A phenylalanine on a β-strand lies at the heart of this site on a DUF2190 domain-containing protein. Aliphatic side chains extend the nonpolar surface around it, and charged residues line the rim.

Target sequence: MLTNKRILVANYVAATAIASHQLVAYGDADDQIKTGTGTAGEKLLGASTDATAAIGERADVVLLGPTPVMYGGVVTRGDRIKADAQGRAVAAAEGDVSVGEALISGAVGDIGSVFIGR

Starting design, a helical minibinder of 70 residues: SDELQDTMRVIVRYFENGEFGKQQIPLIREYIKELMRENPEFFKEVMKDGKEDEDTEEMREFLREMLRNQ

The two are predicted to dock like this:
């Protein structure tokens, strides 16, 4: 199974609680992350793994490569991906900043697969 | 198999568009080498000459570039 074969993973301090397979952004301080929120222009760092992290714990983040991500809406294979308000993957519109590309289609609540990289 | 093909298509597109940073290229190369060791039949088919579609031709050229001896 290729979905968990990632190219680059790093760890960061959780500034918010981090759920499994969430899209994450940089937090306010060095070495921190927070859950992605879908705010316009938000720059996402990548996606969490199957592990969770409480505030202050370290979390692994996929920075490059395919990984599972929770979908927050209808996603079609090939869609560019951004976060919704809960850090779930949704299709990005043309012109939106995206974090990657969907590798499989799915619907809200599915654990899909996203190539993290851009 | 479909996942591998889709992942390779994305990697090739990112590479062709210059979207990988220079420091990421060695990571990509090692990832490709590992995929080839784990999936020999897939890559054998990609490397065969033939009447393949444009995406397969692009993937073949990418693989030649990644495997070029440095």
């Amino acid at each position: 199974m290729l979905t968990n074969k990632r190219i680059l993973v790093a760890n960061y301090v959780a500034a918010t609680a981090i759920a499994s397979h969430q899209l994450v952004a940089y937090g306010d301080a060095d070495d921190q992350i927070k859950t992605g929120t879908g705010t316009a222009g938000e720059k996402l760092l990548g996606a969490s793994t199957d592990a969770t992290a409480a505030i202050g714990e370290r979390a692994d983040v996929v920075l490059l490569g395919p990984t599972p991500v929770m979908y927050g809406g209808v996603v079609t294979r090939g869609d560019r991906i951004k976060a919704d308000a809960q850090g779930r993957a949704v299709a990005a519109a043309e012109g939106d900043v995206s974090v990657g590309e969907a590798l499989i289609s799915g619907a809200v609540g599915d654990i899909g697969s996203v190539f993290i990289g851009r | 198999s479909d996942e591998l093909q889709d992942t390779m298509r994305v990697i090739v597109r990112y590479f062709e568009n210059g979207e990988f940073g220079k420091q990421q290229i060695p990571l990509i190369r090692e990832y490709i080498k590992e995929l080839m060791r784990e999936n020999p039949e897939f890559f054998k088919e990609v490397m065969k000459d033939g009447k393949e579609d444009e995406d397969t031709e692009e993937m073949r050229e990418f693989l030649r570039e990644m495997l070029r001896n440095q």

The binder's first helix covers that phenylalanine, target Phe115, while its second meets target Lys5, Ile7, Leu8 and Leu64. Structures and binding changes alike are computed rather than measured, reflecting how a prediction model judges each interface.

## Variant 1

Thr7→Ser + Arg13→Lys ranks lower than the starting design. Binder Thr7 rests against target Leu2 and Phe115, whereas serine only grazes target Pro66 and Leu103. Lysine preserves the salt bridge to target Glu101, so the missing threonine methyl group is the likelier cause.

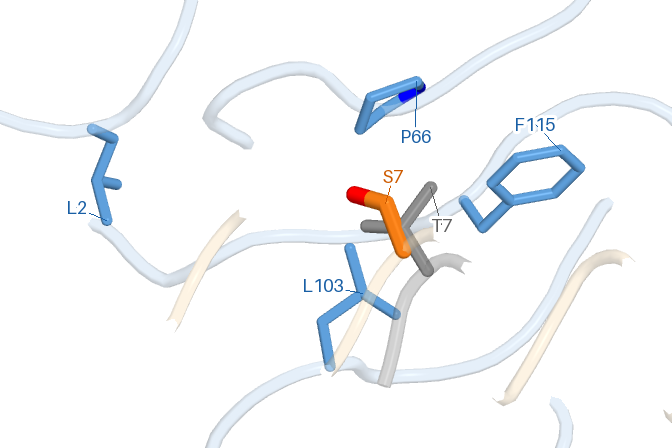
Thr7→Ser near target Leu2 and Phe115, with the old side chain gray, the new one orange and target residues blue. Only one of the repeated predictions is pictured each time, with dashes for its possible hydrogen bonds; a bond that most other predictions lack is treated as absent in the text.

## Variant 2

Predicted affinity rises with Arg13→Lys + Glu19→Asp + Gln24→Glu, and all three are carried forward. Binder Glu24 stays against target Leu64 and adds a salt bridge to target Arg118. In the binder's loop, position 19 trades its own bridge to that arginine for a backbone hydrogen bond. This reorganization around the target's last residue may explain the gain.

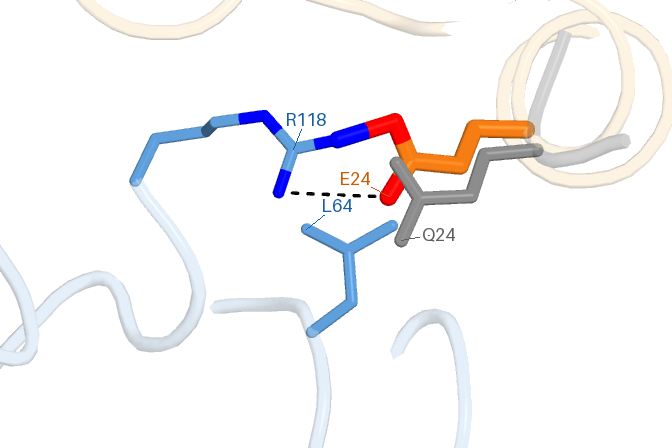
Gln24→Glu beside target Leu64 and Arg118.

## Variant 3

Tyr14→Arg + Asp19→Glu + Asp49→Ser ranks far worse than the best design so far, and the binder cannot be placed reliably. Binder Tyr14 had hydrogen-bonded to target Glu101 and the backbone of target Arg118. A positive charge may be a poor substitute beside that arginine, though the other changes could contribute.

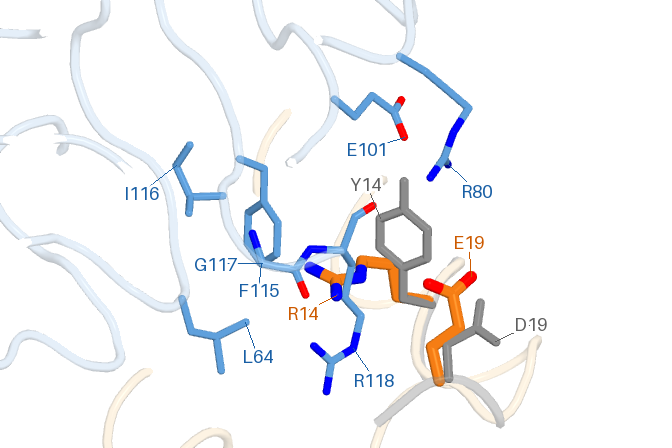
Tyr14→Arg + Asp19→Glu, overlaid on the earlier pose, near target Glu101, Phe115 and Arg118.

## Variant 4

With Phe20→Asp + Tyr31→Met + Leu35→Trp, predicted affinity falls sharply, and no dependable complex emerges. Two aromatic contacts go at once: binder Phe20 against target Arg118, and binder Tyr31 against target Lys5, Ile7 and Pro66. Either loss could matter, as could the tryptophan's bulk.

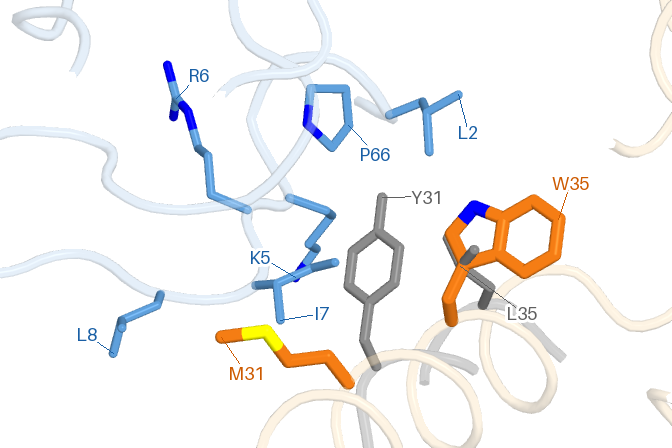
Tyr31→Met + Leu35→Trp, overlaid on the earlier pose, near target Leu2, Lys5 and Ile7.

## Variant 5

Glu24→Leu + Leu27→Met is predicted to weaken binding greatly. Leucine cannot form the salt bridge to target Arg118 and hardly reaches target Leu64. Methionine keeps contact with target Leu8 and adds target Ile7, which points suspicion toward the lost glutamate.

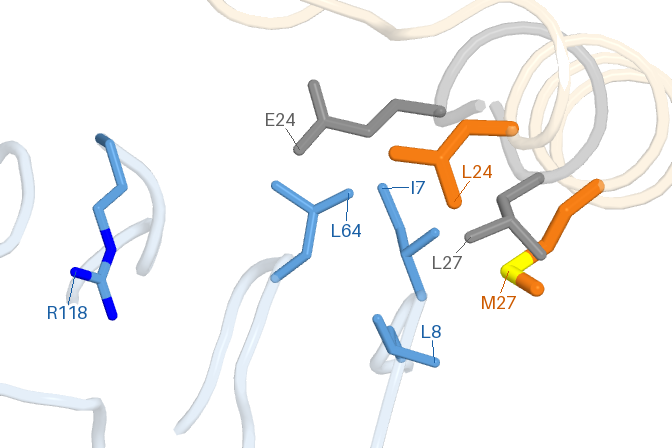
Glu24→Leu + Leu27→Met with target Ile7, Leu8, Leu64 and Arg118.

## Variant 6

Thr7→Ile + Val10→Ile ranks higher and becomes the best design so far. Binder Ile7 retains threonine's contacts with target Pro66 and Phe115 and also reaches target Leu2 and Leu103. One helical turn along, binder position 10 stays on target Phe115 while shifting from target Leu103 to Glu101. Together, the larger nonpolar side chains probably cover the central patch more fully.

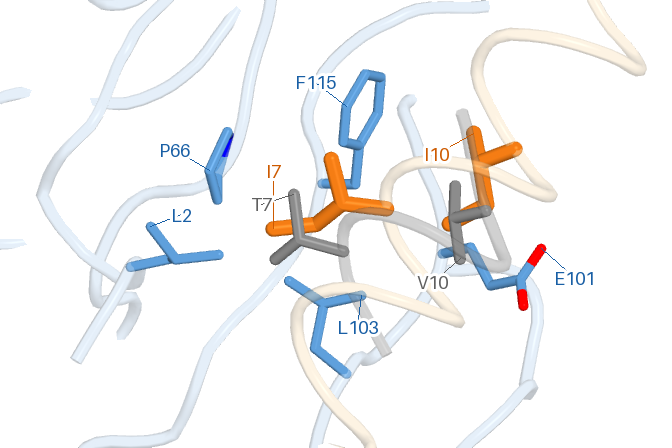
Thr7→Ile + Val10→Ile among target Leu2, Pro66, Glu101, Leu103 and Phe115.

## Variant 7

Predicted affinity is much lower for Asp2→Trp + Glu3→Val, whose placement is uncertain. Binder Asp2 had only brushed target Arg77, but binder Glu3 had hydrogen-bonded to the backbone of target Met1, Leu2 and Thr3. Valine's side chain cannot accept hydrogen bonds, a plausible source of the loss.

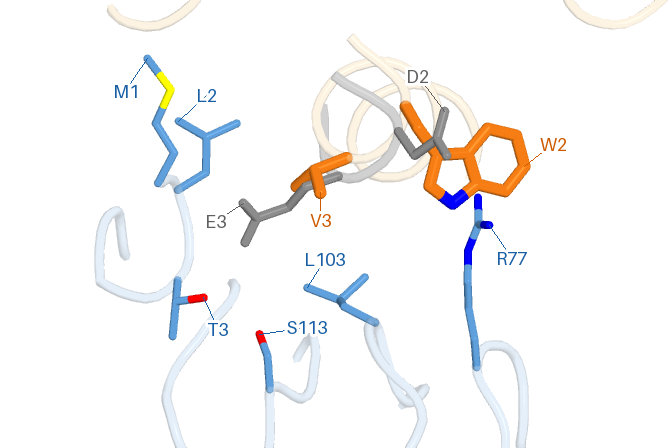
Asp2→Trp + Glu3→Val, overlaid on the earlier pose, near target Met1, Leu2, Thr3 and Arg77.

## Variant 8

Glu3→Asp + Leu4→Ile + Tyr14→Leu + Lys33→Arg ranks far lower and yields no trustworthy binding geometry. Aspartate keeps the charge but may be too short to reach the target's N-terminal backbone. Leucine removes the binder ring that lay against target Phe115, Gly117 and Arg118. The effects of the four changes cannot be separated.

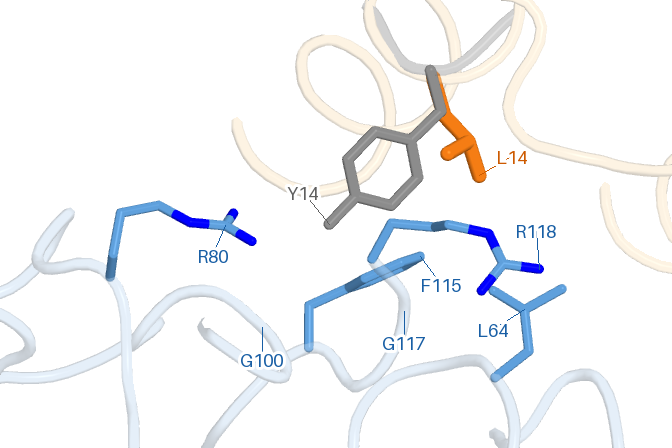
Tyr14→Leu, overlaid on the earlier pose, near target Phe115, Gly117 and Arg118.

## Variant 9

For Arg9→Lys + Asp19→Asn + Glu24→Lys + Tyr31→Glu, predicted affinity falls steeply, leaving the new contacts unresolved. Binder Tyr31 had lain along target Lys5, Arg6 and Ile7, hydrogen-bonding to the backbone, and glutamate offers no comparable flat surface. Binder Lys24 may also repel target Arg118.

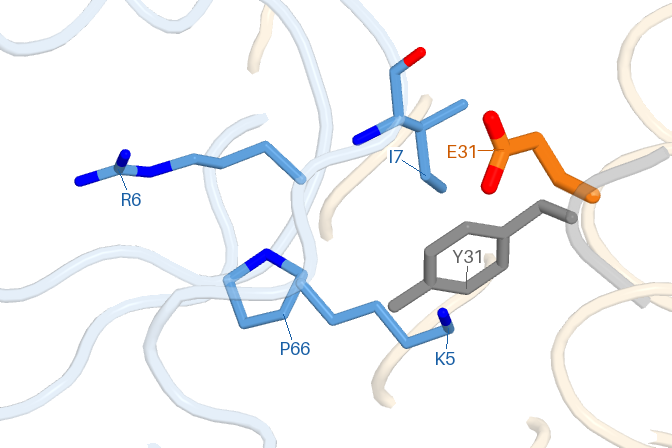
Tyr31→Glu, overlaid on the earlier pose, beside target Lys5, Arg6 and Ile7.

## Variant 10

Glu3→Ile + Ile10→Lys ranks much worse, with no reliable docking arrangement. The first change removes a hydrogen-bond acceptor from the target's N-terminal backbone, and the second puts a charge where the binder had covered target Phe115. Either mismatch could be responsible.

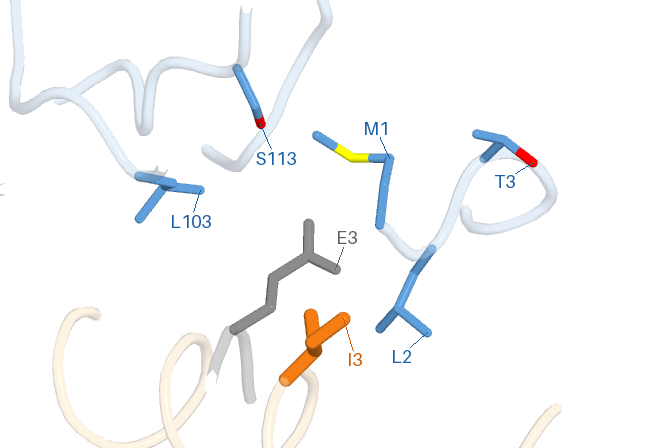
Glu3→Ile near target Met1, Leu2 and Thr3.

## Variant 11

Asp2→Val + Tyr31→Ile + Leu35→Glu is predicted to weaken binding severely, and the complex is poorly defined. Isoleucine cannot reproduce tyrosine's hydrogen bond to the backbone of target Lys5, and glutamate replaces a leucine that nestled against target Leu2 and Lys5. The binder's second helix probably loses its footing.

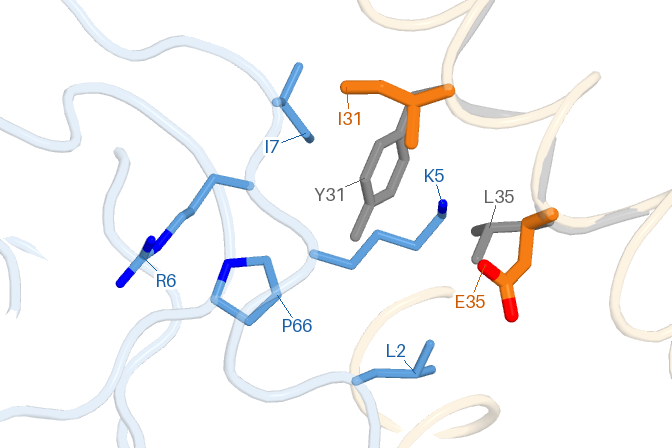
Tyr31→Ile + Leu35→Glu, overlaid on the earlier pose, near target Leu2, Lys5 and Ile7.

## Variant 12

With Glu3→Leu + Glu24→Ile, predicted affinity is far lower and the binder's position is in doubt. Binder Glu24 had only slight contact with target Leu64 in the best design so far. The lost hydrogen bonds from binder Glu3 therefore seem the stronger explanation, although that change is not tested alone.

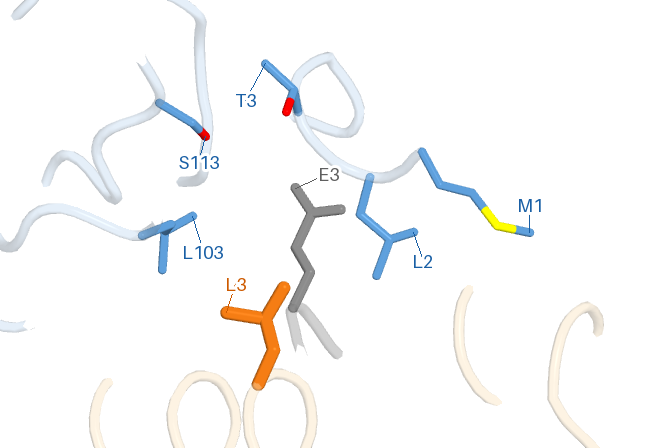
Glu3→Leu, overlaid on the earlier pose, near target Met1, Leu2 and Thr3.

## Variant 13

Asp6→Tyr + Ile28→Met ranks far lower. Tyrosine lies against target Arg77 and Leu103 and hydrogen-bonds to target Glu101, but gives up aspartate's salt bridge to that arginine. Methionine loosens the contact with target Ile7. The result suggests that new contacts need not repay the loss of a charge pair.

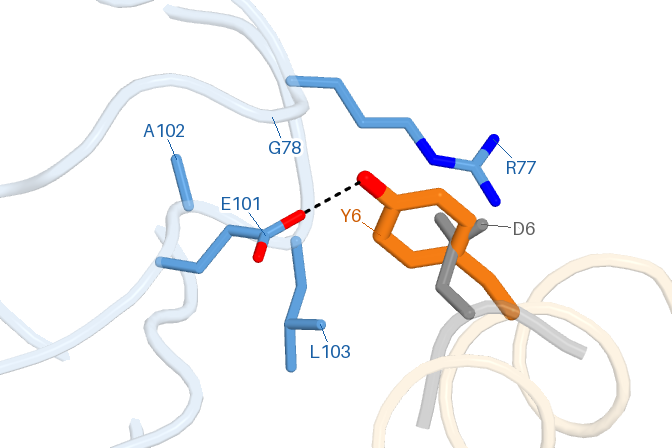
Asp6→Tyr with target Arg77, Glu101 and Leu103.

## Variant 14

Predicted affinity falls with Ile7→Leu + Glu34→Asp. Leucine branches differently from isoleucine and no longer touches target Leu103, while the shorter aspartate loses the salt bridge to target Lys5. Both changes preserve chemical character, so shape and reach are the likely issues.

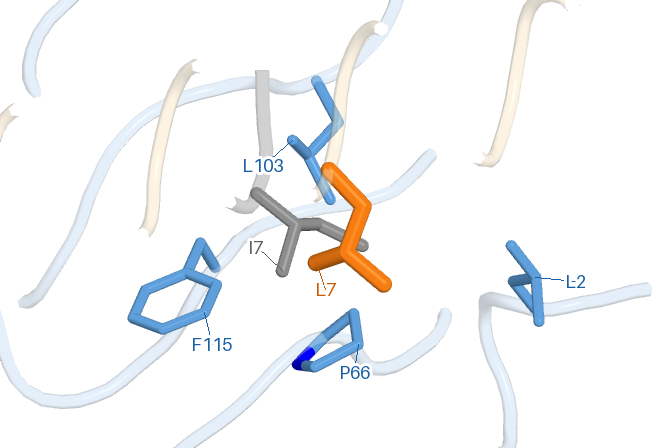
Binder Ile7→Leu among target Leu2, Pro66, Leu103 and Phe115.

## Variant 15

Lys13→Arg + Pro26→Arg ranks much lower and gives no convincing bound structure. The contacts do not explain this well. Binder Lys13 pairs with target Glu101 close to target Arg80, but arginine made the same bridge in the starting design, and binder Pro26 has no consistent target contact.

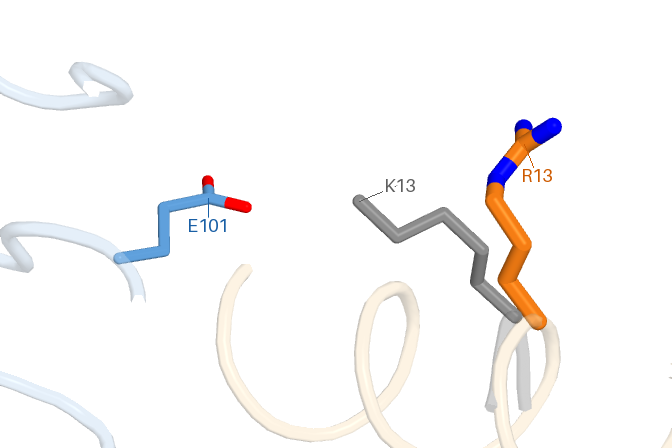
Lys13→Arg, overlaid on the earlier pose, beside target Glu101.

## Variant 16

Lys22→Pro + Ile28→Val + Lys51→Asp + Glu57→Arg is predicted to strengthen binding, and all four changes are kept. Only binder position 28 meets the target, and valine merely skims target Ile7 and Leu64. Elsewhere, binder Glu3 gains packing against target Met1, and binder Tyr14 against target Leu64. The benefit may be indirect, since the changed residues' own contacts do not account for it.

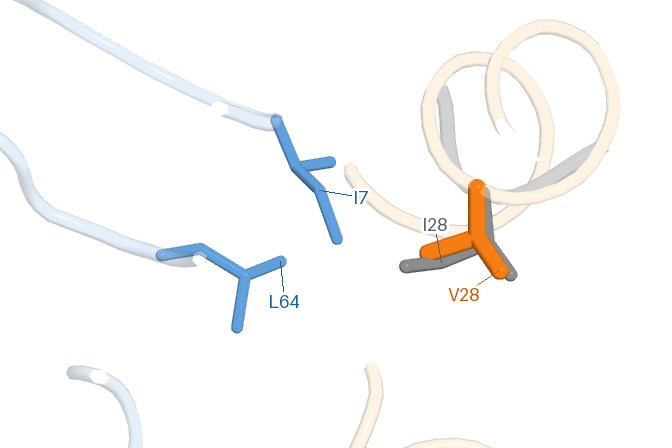
Ile28→Val beside target Ile7 and Leu64.

## Variant 17

Ile11→Leu + Leu27→Ala leaves predicted affinity essentially unchanged and is not adopted. Binder Leu11 still meets target Phe115 and adds target Ile7, while alanine still touches target Leu8. Both positions may be tolerant, or their effects may cancel.

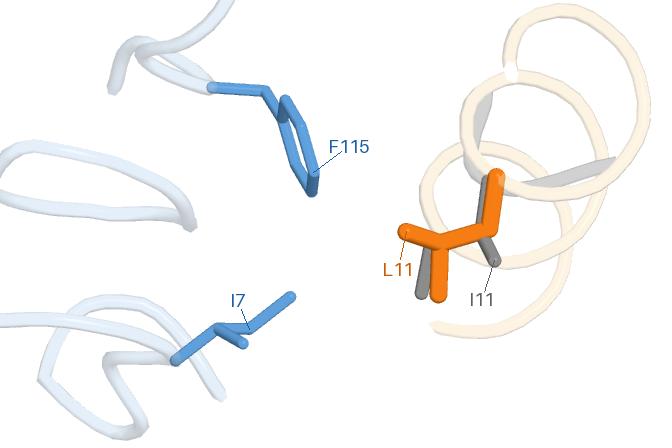
Ile11→Leu with target Ile7 and Phe115.

## What the target wants

The best design overall is variant 16, which also carries the changes from variants 2 and 6. It ranks far higher than the start, and its interface is predicted with confidence.

Final sequence: SDELQDIMRIIVKYFENGDFGPQEIPLVREYIKELMRENPEFFKEVMKDGDEDEDTREMREFLREMLRNQ

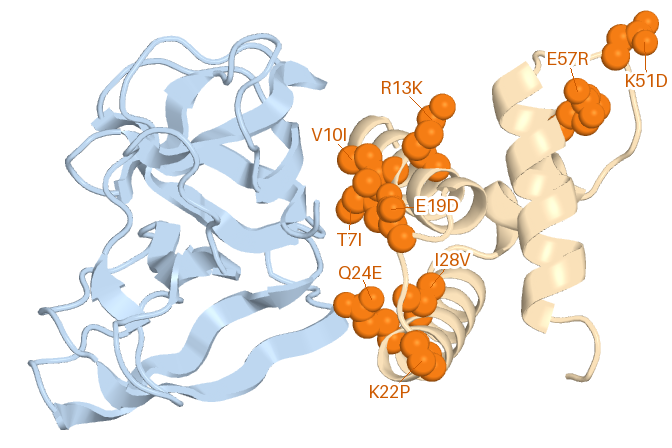
The final complex, with the target pale blue, the binder pale orange and side chains that differ from the start as orange spheres.

The predictions favor a nonpolar center over target Phe115, with isoleucines at binder positions 7 and 10, an aliphatic residue at 11 and tyrosine at 14. On the second helix, they favor binder Tyr31 and Leu35 along the target's N-terminal segment.

Around that center, they favor binder Glu3 for hydrogen bonds to the target's N-terminal backbone, together with complementary charges. Binder Asp6 pairs with target Arg77, binder Arg9 with target Glu101, binder Glu24 with target Arg118, and binder Glu34 and Glu38 with target Lys5.

Because the changes come in groups, each preference is an inference. On that basis, the predictions argue against nonpolar replacements for the binder's acids at 3, 6 and 24, shorter acids at 3 and 34, a charge at 10, and removal of the aromatic rings at 14, 20 and 31.